# Swapping side chains in a minibinder against a HicB family antitoxin

The target is a bacterial HicB family antitoxin from a toxin-antitoxin system.

Target sequence: MNDILQYKGYYADIHFSADDEIFFGKLIGINDLVNFEADSVKGLKKAFKEAVDDYLETCKELKKEPNKTYKGSFNVRIPSELHKQAAIFAALKKITLNDFVRYAIDLTISTEKGSTDKLKHQLSK

Starting minibinder sequence: SIEEAIAEYLRGLAQYERQLREADELIANAGSGEDLERAQKLRAAIASQLSRLQHSVTLKRAREVLAQ

In silico complex, binder last:
Amino acid sequence: MNDILQYKGYYADIHFSADDEIFFGKLIGINDLVNFEADSVKGLKKAFKEAVDDYLETCKELKKEPNKTYKGSFNVRIPSELHKQAAIFAALKKITLNDFVRYAIDLTISTEKGSTDKLKHQLSK
Amino acid sequence: SIEEAIAEYLRGLAQYERQLREADELIANAGSGEDLERAQKLRAAIASQLSRLQHSVTLKRAREVLAQ
């Protein structure tokens, strides 16, 4: 799992490019591009905060709503047979498909905490 | 991947170019010297952000591919 930076409700992954000898990242969970890079860890953290502040100020001055992260709505693509099984299961339990997916995500995160290898194995076929 | 980097770069270009056009509209429509100064400062900030994208080390290869 990559390290995640957080500031003012925005999140970014941290990466290092050995070929370019630079740290870099971008905001995740939003459509607008907000990226940053630096040649040190302290510089990267500073660049991240400045990029978020610049983004918010630009949105404010342009009278645009900043993109929000993790609104609780997203699109997924899953095999059609799995989609059918989930819908039937939810109907039999008298819950919405949305409730079932929420429960499944919560269970997976709670159960698989700290083990990416288990999750990768289960998702690969 | 180089394809993802190219898409990211093109998306960033479109974003900043759109923002520059919007800042230019604010400059053209400024009703006071204070509004004009704020719009000019905003445009300069967006231009600086675009310049950083155009000189980004991590997107250099994407820019080189597009230049061919």

All structures and binding outcomes here are computed predictions, not laboratory measurements.

1. The swap p.Arg38His, in the binder's second helix, leaves predicted binding about the same. Arg38 forms a salt bridge with target Glu61, whereas histidine hydrogen-bonds to that glutamate and rests against it. One polar contact appears to stand in for another. The starting design remains the running best.

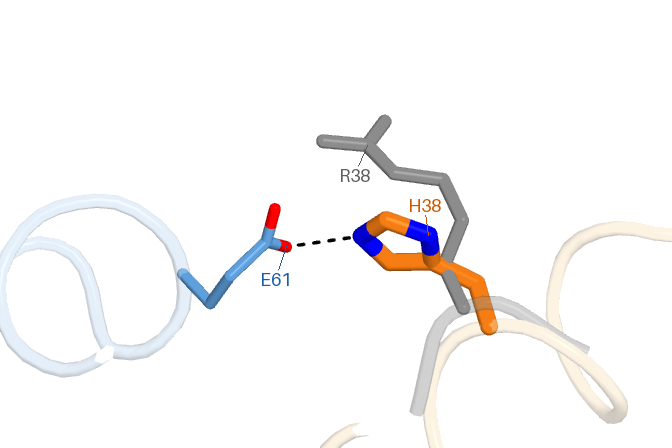
The p.Arg38His swap beside target Glu61, with the old side chain gray, the new one orange and the target blue. Dashes in these pictures mark polar contacts in a single prediction; the discussion ignores those that don't recur across predictions.

2. Combining p.Ala28Arg with p.Ala45Arg gives a better predicted binder. Position 28, in the first helix, makes no lasting target contact with either side chain. In the second helix, Arg45 reaches target Asp54 and Glu57, which alanine did not. A long, positive side chain suits this acidic patch, making Arg45 the likelier contributor, though the pairing prevents certainty. Elsewhere, binder Tyr16 gains a hydrogen bond to the backbone of target Leu33, and binder Arg11 loses its contacts. Both swaps carry forward.

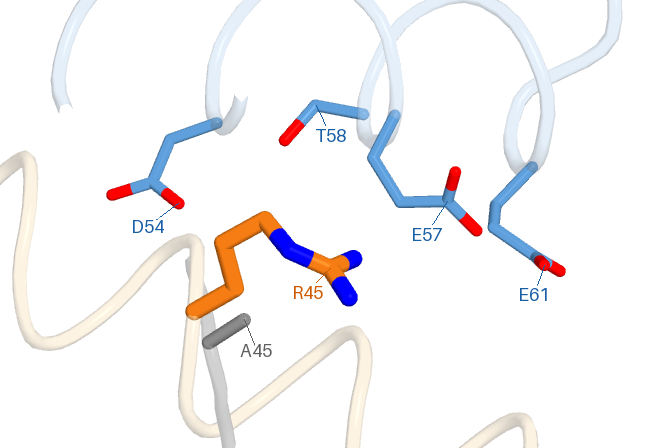
The p.Ala45Arg swap with target Asp54, Glu57, Thr58 and Glu61.

3. With p.Glu8Arg and p.Leu53Phe, the design scores below the running best. Glu8, in the first helix, forms a salt bridge with target Lys26; arginine gives this up and touches only target Leu33. Phe53 lies against that same leucine, as Leu53 did. The bridge from binder Arg38 to target Glu61 also disappears. Either the reversed charge or the added bulk could be responsible, and neither swap is kept.

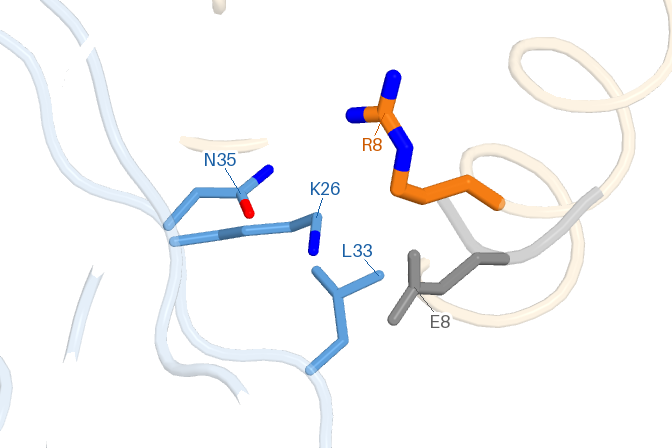
The p.Glu8Arg swap with target Lys26, Leu33 and Asn35.

4. The pair p.Glu22Phe and p.Leu53Met sharply reduces predicted binding. In the first helix, position 22 trades a salt bridge with target Lys64 for nonpolar contact with target Leu62, which binder Leu42 stops touching. Met53 still meets target Leu33 and adds Asn35. The new ring may displace Leu42, but these modest changes do not explain so large a drop. Both swaps are discarded.

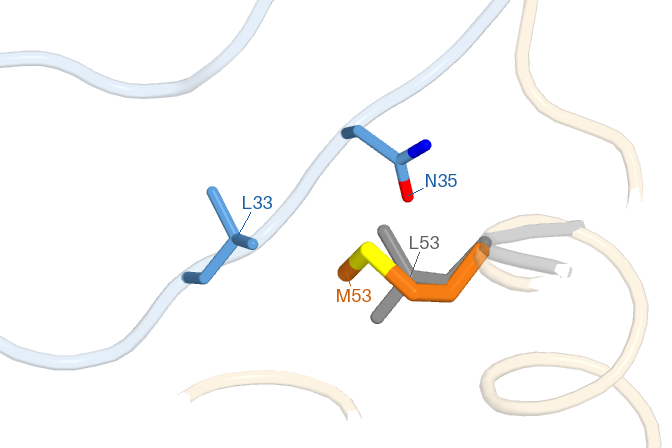
The p.Leu53Met swap with target Leu33 and Asn35.

5. A design carrying p.Ala39Phe and p.Leu59Phe scores above the running best and replaces it. Neither original residue holds a steady contact. Phe39 only grazes target Glu61, while Phe59, in the loop after the second helix, settles against target Leu33. Binder Thr58 also gains contact with target Phe24. Covering more hydrophobic surface plausibly helps, although neither swap is tested alone.

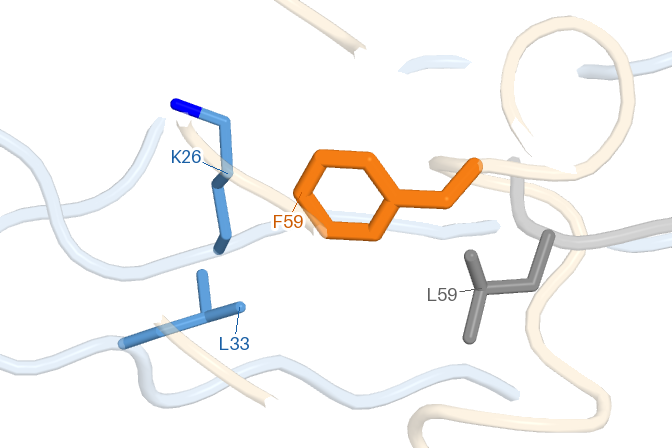
The p.Leu59Phe swap with target Lys26 and Leu33.

6. Introducing p.Glu8Tyr and p.Ala23Tyr into the first helix makes a far poorer predicted binder. Beforehand, Glu8 pairs with target Lys26 and touches Leu33, and Ala23 brushes target Leu62. The variant cannot be placed reliably on the target, so its contacts are unknown. Crowding by one or both rings is only a guess. The running best stands.

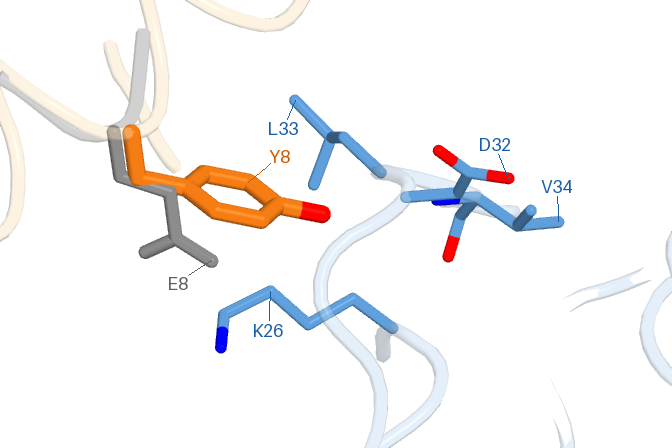
The p.Glu8Tyr swap, overlaid on the earlier design's pose, with target Lys26, Asp32, Leu33 and Val34.

7. With p.Gln19Met and p.Gln49Met, predicted binding is improved. Position 19, in the first helix, stays against target Leu62, now with a nonpolar side chain better matched to leucine. Position 49, in the second, exchanges a hydrogen bond to target Thr58 for packing against Asp54 and Tyr55. Binder Arg52 also gains a backbone hydrogen bond with target Asn35. This face of the target's helix seems to favor flexible hydrophobic side chains, and the two methionines enter the running best together.

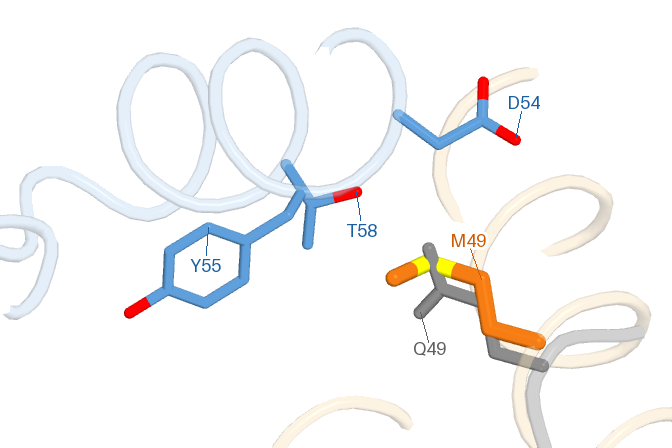
The p.Gln49Met swap with target Asp54, Tyr55 and Thr58.

8. The swaps p.Gln15Lys and p.Ser48Ala leave predicted binding essentially unchanged. Gln15, in the first helix, touches target Asp32 and hydrogen-bonds to the backbone of Leu33. Lysine loses that bond but forms a salt bridge with Asp32, perhaps an even trade. Position 48 has no stable contact before or after. Neither swap is adopted.

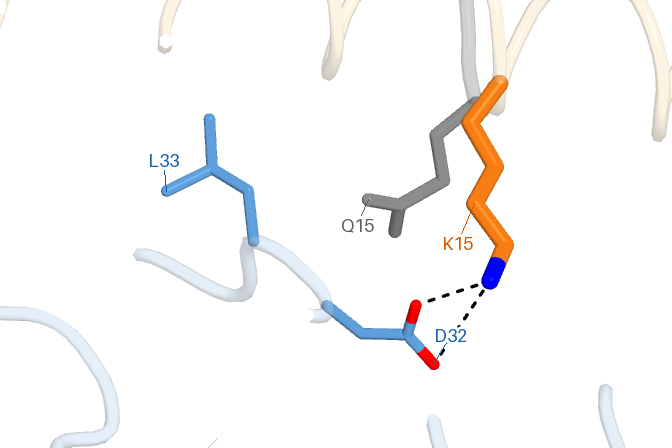
The p.Gln15Lys swap with target Asp32 and Leu33.

9. Pairing p.Gln15Ile with p.Leu42Arg yields a design that scores far below the running best. No trustworthy bound arrangement emerges, so only the old contacts offer clues. Isoleucine's side chain cannot make Gln15's hydrogen bond to the target backbone. Leu42, in the second helix, nestles among target Thr58, Glu61 and Leu62, where a long charged group may fit badly despite the nearby acid. Either swap could cause the loss, and both are dropped.

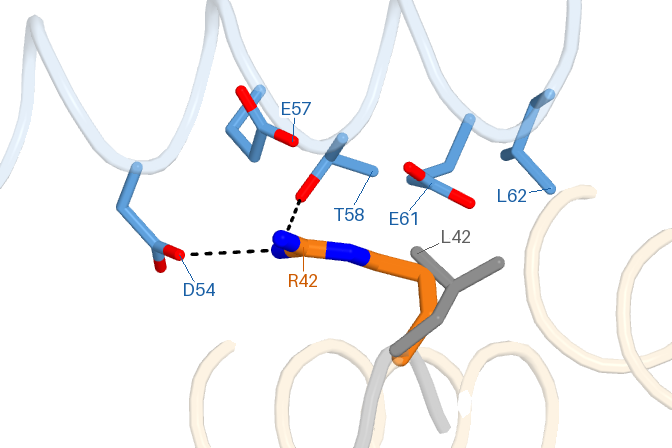
The p.Leu42Arg swap with target Asp54, Glu57, Thr58, Glu61 and Leu62.

10. The swap p.Thr58Glu, in the binder's loop, produces a better predicted binder. Threonine only skims target Phe24, Gly25, Lys26 and Glu37. Glutamate lies against Phe24 and Lys26 and forms a salt bridge with the lysine. Because it is the only swap, the gain belongs to it, probably through longer reach and complementary charge. Glu58 joins the running best.

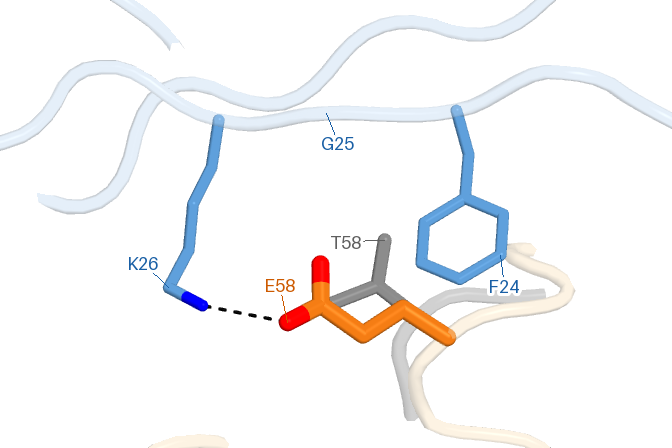
The binder's p.Thr58Glu swap with target Phe24, Gly25 and Lys26.

11. With p.Arg52Tyr in the second helix, predicted binding is reduced. Arg52 has a salt bridge with target Asp54 and a backbone hydrogen bond with Asn35. Tyrosine instead lies along target Asn35, Phe36 and Glu37, hydrogen-bonding to the latter two, while binder Met49 loses touch with target Tyr55. The new contacts apparently cannot repay the lost charge pairing and packing, so Arg52 stays.

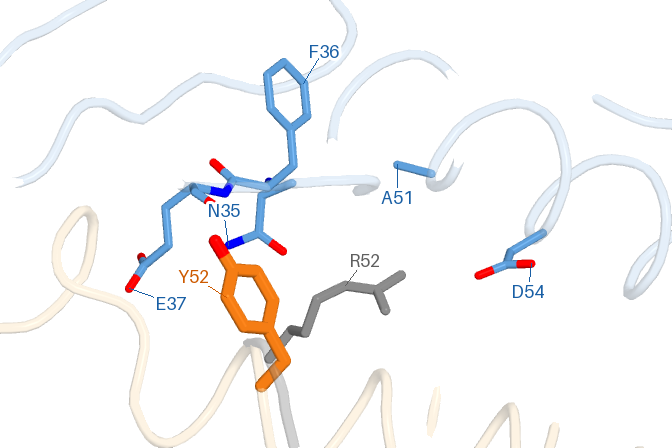
The p.Arg52Tyr swap with target Asn35, Phe36, Glu37, Ala51 and Asp54.

12. The loop swap p.Val57His scores about level with the running best. Both residues touch target Asp20 and Ile22 and make a backbone hydrogen bond with Glu37. Histidine gives up valine's contact with target Phe24 but adds packing and another hydrogen bond at Glu37. The polar gain may offset the hydrophobic loss. Valine is retained.

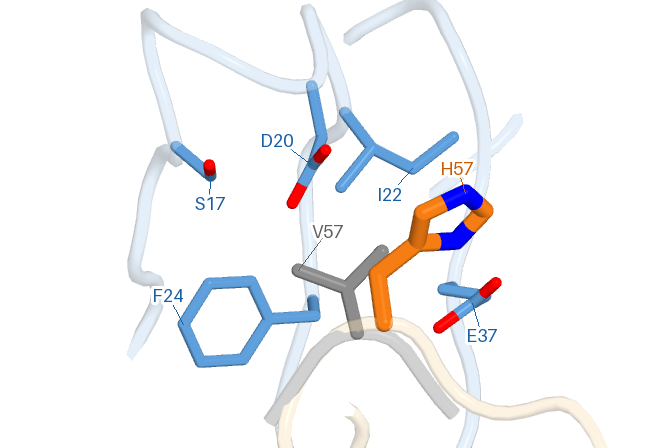
The p.Val57His swap with target Ser17, Asp20, Ile22, Phe24 and Glu37.

13. Together, p.Arg38Asn and p.Arg45Asn make a poorer predicted binder. Arg38 bridges to target Glu61 and Arg45 lies over target Asp54 and Glu57, but neither asparagine holds a contact. Short, neutral side chains seem unable to engage this acidic helix, though the cost cannot be divided between the two. Both arginines stay.

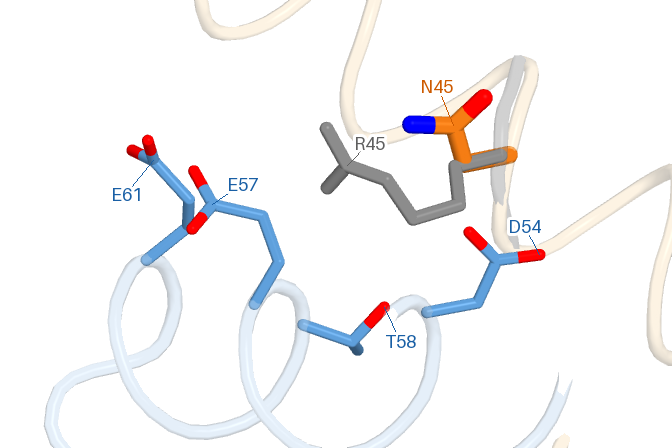
The p.Arg45Asn swap with target Asp54, Glu57, Thr58 and Glu61.

14. A design with p.Glu8Trp and p.Val57Leu scores below the running best. Trp8 touches target Lys26 and Leu33 but cannot form glutamate's salt bridge. Leu57 preserves valine's contacts except the one with target Phe24. Binder Met19, Met49 and Arg52 also lose contacts, suggesting that extra bulk at one or both sites shifts the fit. The pair is set aside.

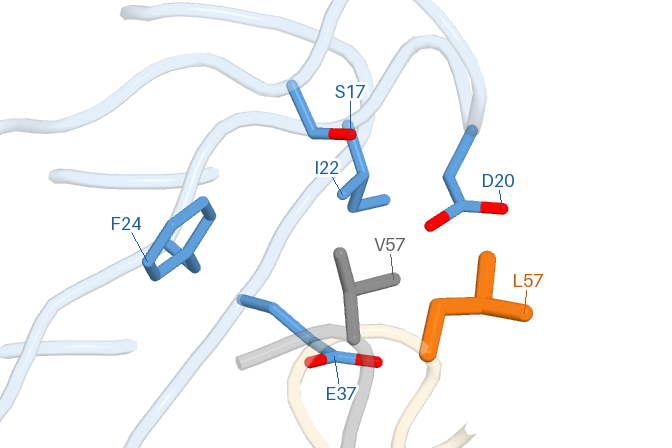
The p.Val57Leu swap with target Ser17, Asp20, Ile22, Phe24 and Glu37.

15. After p.Glu8Gln and p.Phe39Leu, predicted binding is much the same. Gln8 still rests on target Lys26 without the salt bridge, and Leu39 loses phenylalanine's faint contact with target Glu61. Neither interaction therefore looks essential here, perhaps in the first case because binder Glu58 also pairs with Lys26. The running best does not change.

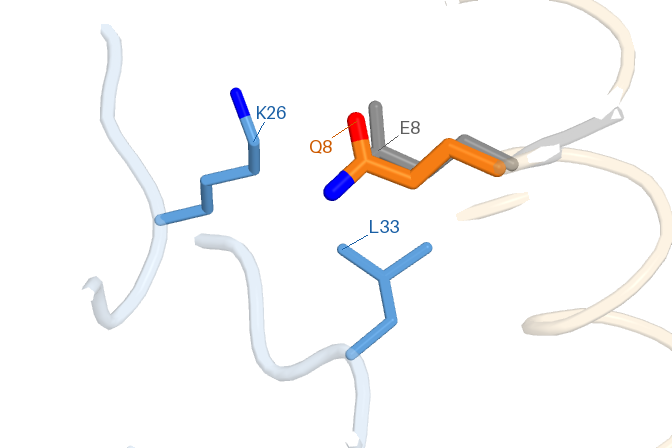
The p.Glu8Gln swap with target Lys26 and Leu33.

16. The swap p.Gly12Ser, in the first helix, reduces predicted binding. Glycine sits just within reach of target Leu33, and serine presses against it. Binder Gln15 then loses both its contact with target Asp32 and its hydrogen bond to the Leu33 backbone, while binder Glu8 no longer packs against target Lys26. Even a small side chain may wedge the helix away from this target loop. Glycine is kept.

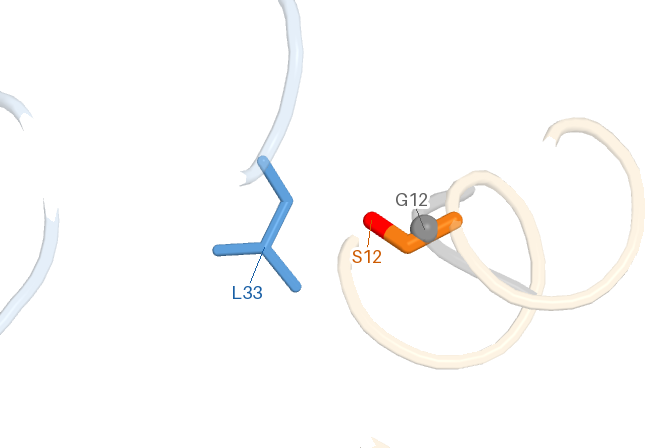
The p.Gly12Ser swap with target Leu33.

Design 10 is the best overall and a far better predicted binder than the start. It carries p.Gln19Met, p.Ala28Arg, p.Ala39Phe, p.Ala45Arg, p.Gln49Met, p.Thr58Glu and p.Leu59Phe.

Final sequence: SIEEAIAEYLRGLAQYERMLREADELIRNAGSGEDLERFQKLRARIASMLSRLQHSVEFKRAREVLAQ

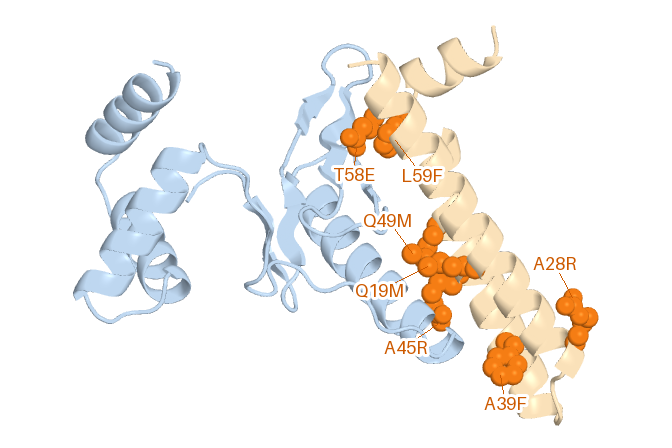
The whole final complex, with the target pale blue, the binder pale orange and side chains that differ from the start as orange spheres.

Along the target's acidic helix, the predictions favor long, positive side chains: binder Arg38, Arg45 and Arg52 face target Glu61, Glu57 and Asp54, with histidine tolerated at 38. They also favor nonpolar packing beside those charges, where binder Met19, Leu42, Ile46 and Met49 cover target Tyr55, Thr58 and Leu62.

Around target Leu33, the preferred arrangement is glycine at binder position 12, a hydrogen-bond donor at 15, the Tyr16 bond to the target backbone, and hydrophobic Leu53 and Phe59. On the target's strands, binder Glu58 pairs with Lys26, the one gain traced to a single swap, while valine or histidine at 57 keeps a backbone bond with target Glu37.

The predictions disfavor serine at binder position 12 and tyrosine at 52. With less certainty, since these swaps come in pairs, they also argue against arginine or aromatic rings at 8, rings at 22 or 23, isoleucine at 15, arginine at 42, asparagines at 38 and 45, phenylalanine or methionine at 53, and leucine at 57.